Reshaping a minibinder for a proteasome subunit

The target is an ancestral beta subunit of the 20S proteasome, and the binder is a 69-residue miniprotein. Every structure and outcome here comes from computation, and none from measurement.

Target sequence: MTQIVYNGRYLLADRRCTYGYYTPIEAPKVFKIQVGDITRYFAFSGSFKECALGEEVVRSIFDPEVQAKVRSILGEDALDRFLGIVIDVTPEGKQVSLINYAGDMCEIDRNQFIAIGAMHSEISAAWRVWELMCENQDPGSSGSLNSLKDFVRFVTKGTEFDQTDRKLDVYDLATGELLCV

Starting design: GFSFKEILFFLKIFLEAYKALQKIQKEVEEEIREGGLNIEDFQDLLDDIQDQFVDDSLEVLKEYMKENQ

Predicted structure:
């Protein structure tokens, strides 16, 4: 299962990938590509096959061959399925969207906290508490990388999705830098 | 203001309560389904309960922080 969070600046994901009964492996789940003049960041929830198809979707939005491939591999109704988060950066600004396998983008507030994947409901609810308390103590502190990584590790601690001893990949959208924490 | 340790303590309590609520709601959903009822008819109520719990918890926390400045 996958955990992805976005706090308005940092796009963070875990690295744990599972293959049925095989030993889990570590692999990236947050990515950066160039699409014309757009720098596109994305992270998807799903299996390796689903994420690979998702990458084809984000490289070639509304390509009939990609859409036919999605239906063939994932089923006839798969185009309406939720895929993940896409963040497009241009000189004009930043657009944050939720995307389905058809390539339909639902734009959201670029400062909105988003949690995708395992424990997304708990993470989203807990973030409201975390943000309120951090901002009360030190305005702006909830937006830091250290705040985000500490939050994710604390919320997942003791669950099957525990991240306390695992590497996390983070894109800093202000710099374009990939950080491994 | 609150120390980092106090932040973690309140977050832990909130998470335990939220997870307990989710467990109860899953049991309610199973009972509705086993009773032959359409869970979709009750989904708005179940979602409203979760939202209200979060909102009420935040109000309590805001009041606590205001009183302990």
């Amino acid at each position: 299962m996958t955990q992805i969070v976005y706090n308005g600046r940092y796009l963070l994901a875990d690295r744990r990938c599972t293959y049925g009964y095989y030993t889990p492996i570590e692999a990236p789940k947050v990515f950066k590509i160039q699409v014309g003049d757009i720098t596109r960041y994305f992270a998807f929830s799903g299996s390796f096959k689903e994420c690979a198809l998702g990458e084809e979707v984000v490289r070639s939005i509304f390509d009939p061959e990609v859409q036919a491939k999605v239906r063939s591999i994932l089923g006839e109704d798969a185009l309406d399925r939720f895929l993940g988060i896409v963040i497009d950066v241009t000189p004009e600004g930043k657009q944050v969207s939720l995307i389905n396998y058809a390539g339909d983008m639902c734009e959201i507030d670029r400062n909105q906290f988003i949690a995708i994947g395992a424990m997304h409901s708990e993470i989203s609810a807990a973030w409201r508490v975390w943000e309120l308390m951090c901002e009360n103590q030190d305005p702006g502190s909830s937006g830091s990388l250290n705040s985000l990584k500490d939050f994710v590790r604390f919320v997942t601690k003791g669950t099957e999705f525990d991240q306390t001893d695992r590497k996390l990949d983070v894109y800093d959208l202000a710099t374009g830098e990939l950080l491994c924490v | 203001g609150f120390s980092f340790k106090e932040i973690l303590f309140f977050l832990k309590i909130f998470l335990e309560a939220y997870k307990a609520l989710q467990k109860i709601q899953k049991e309610v959903e199973e009972e509705i389904r086993e009773g032959g009822l359409n869970i979709e008819d009750f989904q708005d109520l179940l979602d409203d309960i979760q939202d209200q719990f979060v909102d009420d918890s935040l109000e309590v926390l805001k009041e606590y922080m205001k009183e302990n400045q």

The binder lays two helices against a mostly helical patch of the target. On helix 1, F4, I7, L8, F10, L11, F14 and L15 cover a greasy surface that includes the target's A126, V129, W130, M133 and F154, while Y18 and Q22 reach its E122. Helix 2 sets V54, L58, L61, K62 and M65 along the target's R128 to N136 stretch, and binder D55 forms a salt bridge with R128. Each trial alters the parent sequence, meaning the best design so far.

Problem: What does F2L do in the binder's N-terminal loop?

Solution: Predicted binding is about the same, so the parent sequence stays. Like phenylalanine, leucine rests on the target's M133 and keeps a backbone hydrogen bond to Q137, suggesting that the ring is dispensable. Binder F4 and L8 slip off target W130 at no apparent net cost.

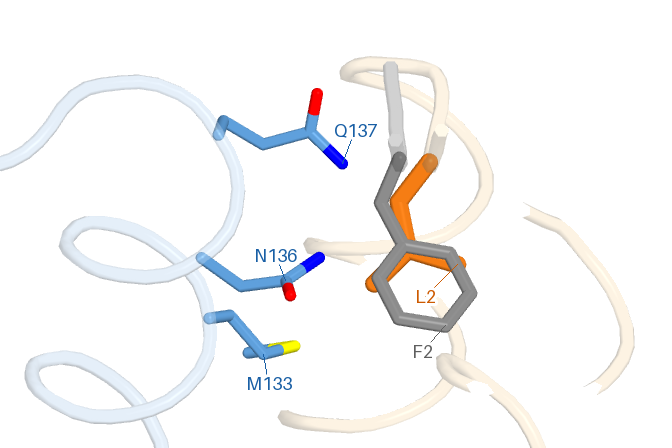
F2L near target M133, N136 and Q137, with the old side chain gray, the new one orange and target residues blue. Throughout, dashed lines are the polar contacts of just the one model drawn; some don't hold up in repeat predictions, and the text doesn't count them.

Problem: How does K12E+F14L, on helix 1, compare?

Solution: It is far inferior by the score and is discarded. In the parent, K12 lies against target F154 and F14 covers A125, A126 and V129. The variant cannot be placed reliably, so its contacts are unknown. The charge reversal, the smaller hydrophobic side chain or both could be responsible.

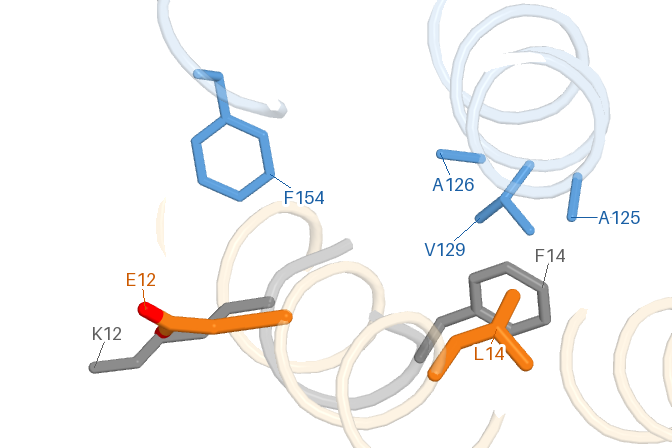
K12E+F14L with target A125, A126, V129 and F154.

Problem: What follows from L58I on helix 2?

Solution: The modelled interaction is essentially unchanged, and L58 stays. Isoleucine keeps leucine's contacts with target R128 and V129 and adds L132. The site seems to accept either branching pattern at this size.

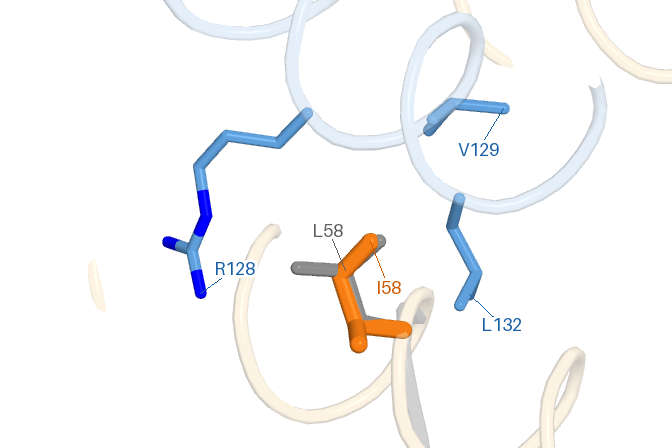
L58I beside target R128, V129 and L132.

Problem: What happens with I7V+D55P, a substitution in each helix?

Solution: The pair is predicted to destabilize the complex severely and is dropped. Binder I7 normally sits against target W130 and M133, and D55 pairs with R128, but the variant has no trustworthy placement. Valine shortens a hydrophobic contact, while proline removes the charge and tends to disrupt helices. Their effects cannot be separated here.

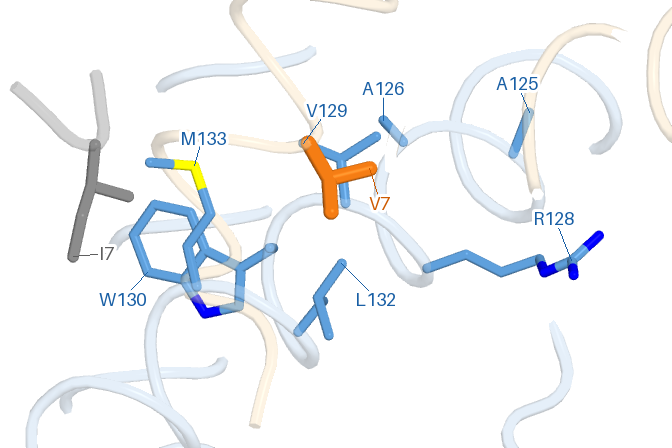
I7V, with the variant overlaid on the parent's pose, near target residues including V129, W130 and M133.

Problem: Does it matter which basic residue helix 1 carries, as in K19R?

Solution: The modelled interface improves, and K19R joins the parent sequence. Lysine only grazes the target's M119, E122 and T159. Arginine lies against E122, forms a salt bridge with it and donates a hydrogen bond to the backbone of V155. Its longer reach and broad guanidinium group probably let it serve both partners, outweighing the contacts lost between binder L11 and target F151 and between binder Q22 and E122.

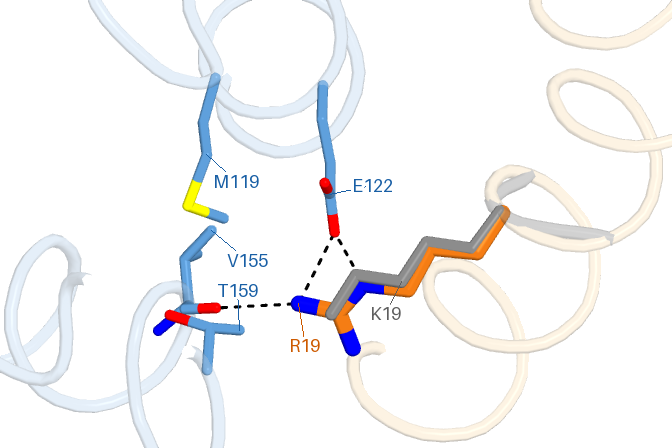
K19R among target M119, E122, V155 and T159.

Problem: What is the effect of L8D, earlier in helix 1?

Solution: Predicted binding is weaker, so the substitution is rejected. Leucine touches both W130 and F154 on the target, whereas aspartate retains only F154. Binder F4 and I7 also leave W130. A short, charged side chain is probably a poor cover for these aromatic rings.

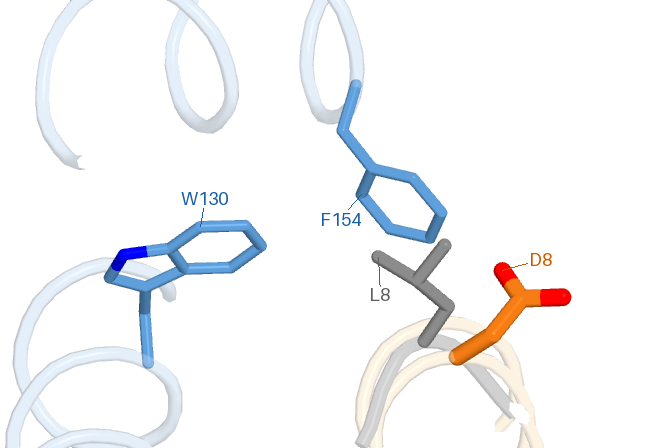
L8D next to target W130 and F154.

Problem: How does the loop substitution F2L behave with R19 present?

Solution: Again the score hardly moves, and F2 remains. Either side chain contacts target M133, and the backbone hydrogen bond to Q137 persists, as might be expected of a bond that needs no particular side chain.

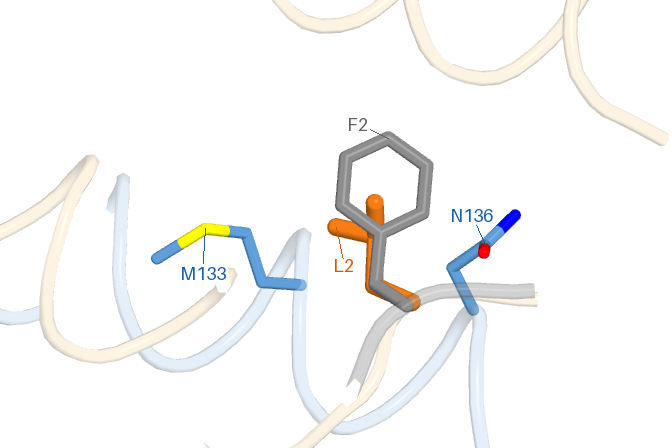
F2L alongside target M133 and N136.

Problem: What does L58Y+K62R do on helix 2?

Solution: The modelled interface deteriorates sharply, and neither substitution is kept. Tyrosine holds on to target R128 but trades V129 for L132, while arginine touches L132 just as lysine does. Binder I7 also loses target W130. The bulky ring may fit badly and shift the helices, although a role for K62R cannot be excluded.

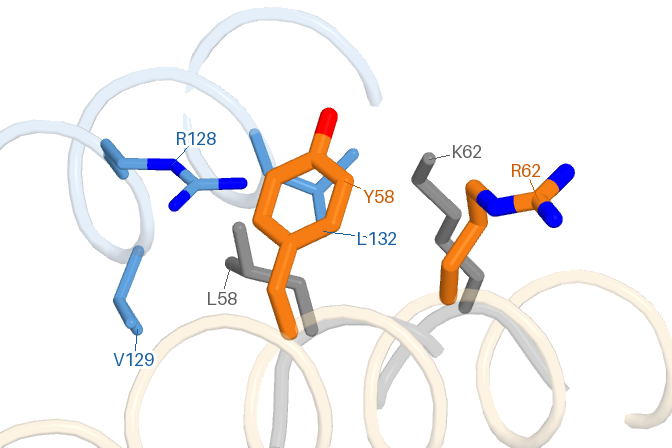
L58Y+K62R against target R128, V129 and L132.

Problem: How does a large ring on helix 1 fare, with L8W?

Solution: The modelled interaction is about as strong as before, so the parent sequence stands. Tryptophan keeps target W130 and F154 and extends to D150 and F151. Binder L11 regains F151, while F4 loses W130. There is evidently room for the ring, but wider contact brings no clear benefit.

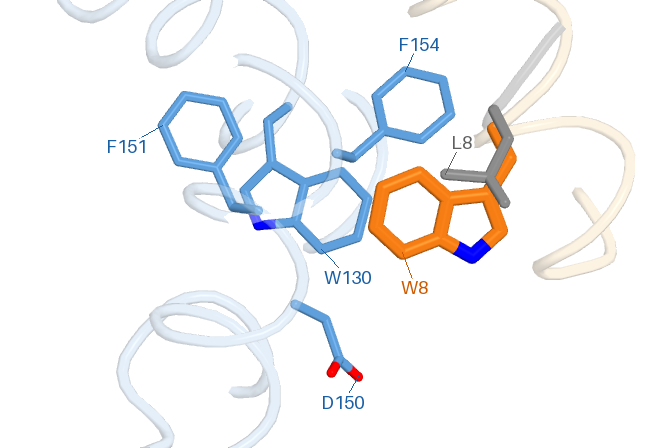
L8W with target W130, D150, F151 and F154.

Problem: What about L8Y at the same position?

Solution: This substitution is predicted to stabilize the complex and is carried forward. Tyrosine touches the same target residues as leucine, W130 and F154, and binder F4 again loses W130. Its ring may fit this aromatic pair especially well, but the contacts alone do not explain why it succeeds where tryptophan merely ties.

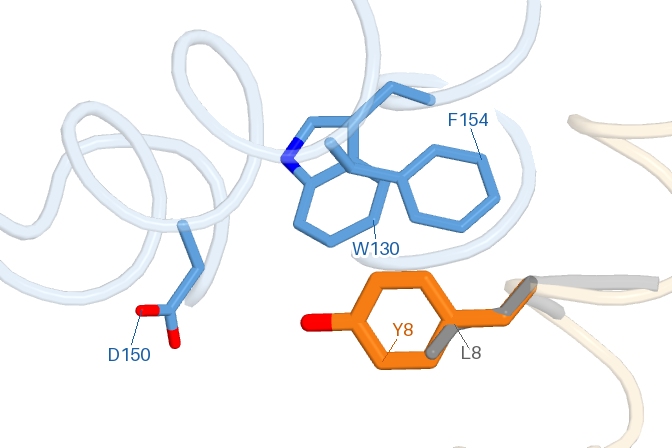
L8Y near target W130, D150 and F154.

Problem: What comes of E6F near the start of helix 1?

Solution: Predicted binding holds level, and E6 is retained. Glutamate just brushes target M133, and phenylalanine finds no lasting partner. Elsewhere, binder F10 gains target V129 as F2 loses M133. The new ring probably points away from the interface.

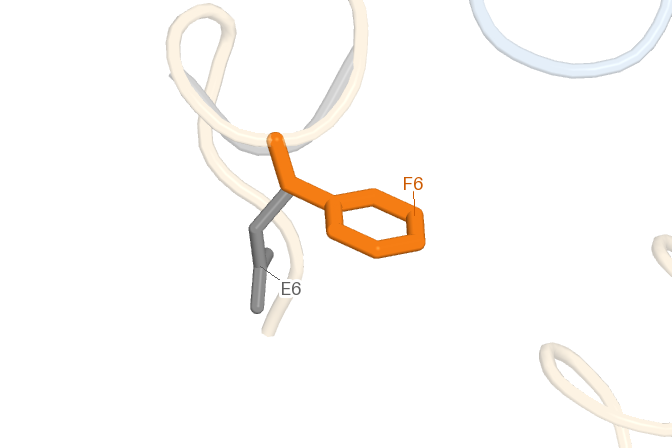
E6F, with no target residue near enough to draw.

Problem: How does R19F+Q69H, in helix 1 and at the C-terminus, compare?

Solution: It is inferior by the score and is set aside. Phenylalanine rests on target M119 and E122 but cannot make arginine's salt bridge or its hydrogen bond to V155. Binder Y18 loses a hydrogen bond to target S121, while Q22 returns to E122. Neither residue at position 69 engages the target steadily, so R19F is the likelier cause, though it is not tested alone.

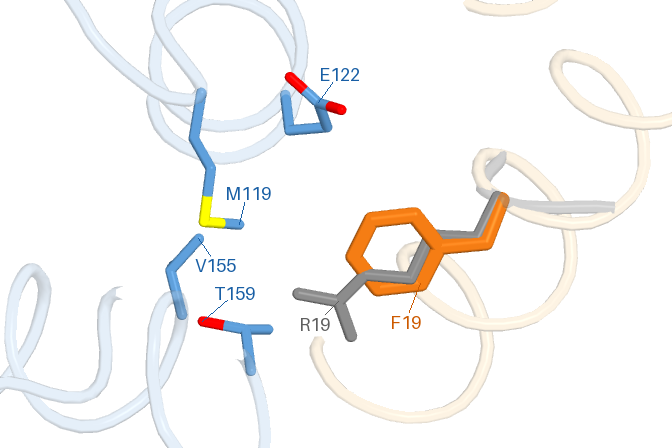
R19F amid target M119, E122, V155 and T159.

Problem: What does R19A do by itself?

Solution: The modelled interaction gets weaker, so R19 stays. Alanine makes no sustained contact, giving up both target E122 and the V155 backbone. Together with the lysine and phenylalanine results, this suggests that arginine's well-placed polar bonds are what count.

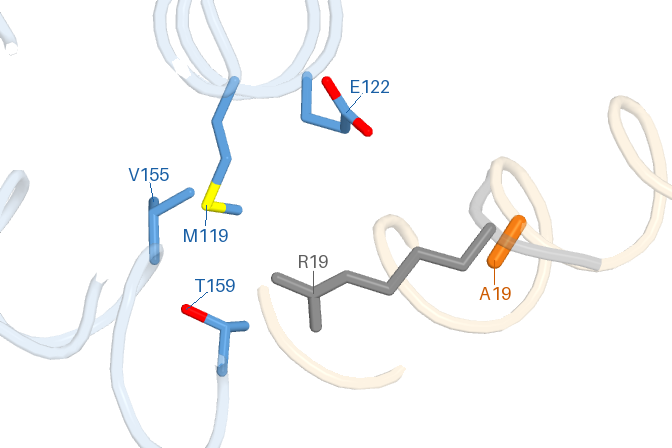
R19A with target M119, E122, V155 and T159.

Problem: What happens with F2L+F42Y, in the N-terminal loop and helix 2?

Solution: Predicted binding is much stronger, and both substitutions enter the parent sequence. In this background F2 only touches target M133, whereas L2 adds backbone hydrogen bonds to N136 and Q137. Binder I7, L15 and L58 gain target Q137, E122 and L132, respectively. Position 42 has no steady target contact before or after, so any effect there is presumably indirect. F2L is neutral in earlier backgrounds and F42Y is never tried alone, so neither can take sole credit.

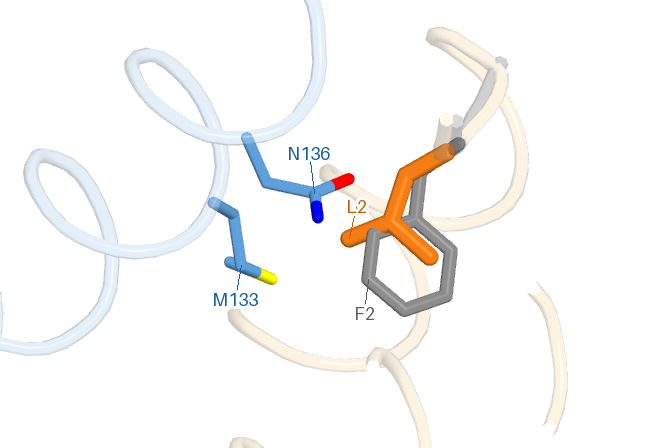
F2L close to target M133 and N136.

Problem: What is the effect of Y8E on helix 1?

Solution: The modelled interface deteriorates greatly, and Y8 is kept. Like aspartate, glutamate retains target F154 but loses W130. The binder's N-terminal end also loosens: L2 loses its hydrogen bond to target N136, and F4 and I7 leave Q137. Both acids thus suggest that negative charge suits this aromatic patch poorly.

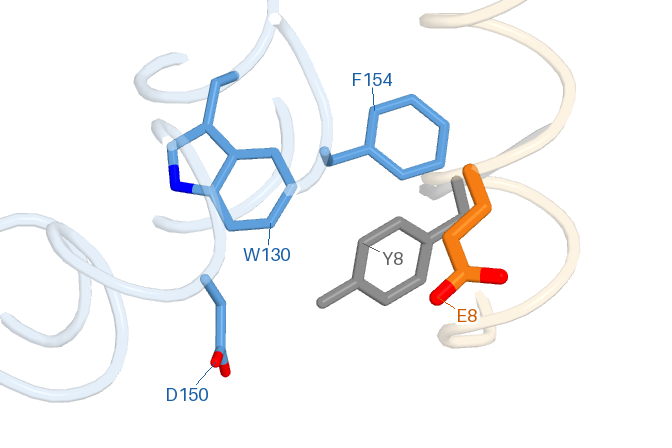
Y8E beside target W130, D150 and F154.

The best design is F2L+L8Y+K19R+F42Y, which is far superior to the start by the score and has a confidently predicted interface.

Final design: GLSFKEIYFFLKIFLEAYRALQKIQKEVEEEIREGGLNIEDYQDLLDDIQDQFVDDSLEVLKEYMKENQ

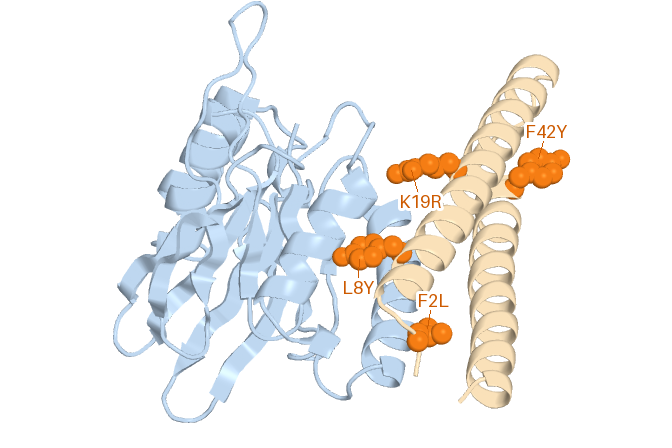
The final complex, with the target pale blue, the binder pale orange and side chains that differ from the start as orange spheres.

For this target, the predictions favor a hydrophobic face built from binder I7, F10, L11, F14 and L15 over the target's A126, V129, W130, M133 and F154. Position 8 does best with tyrosine against W130 and F154, with leucine and tryptophan tolerated. Position 19 wants arginine to link target E122 and the V155 backbone, near binder Y18's hydrogen bond to S121. On helix 2, leucine or isoleucine suits position 58, and D55 pairs with target R128. Leucine at position 2 is favored in combination with Y42.

The predictions argue against acids at position 8 and against giving up R19. They also disfavor K12E+F14L, I7V+D55P and L58Y+K62R as pairs, without showing which member does the harm.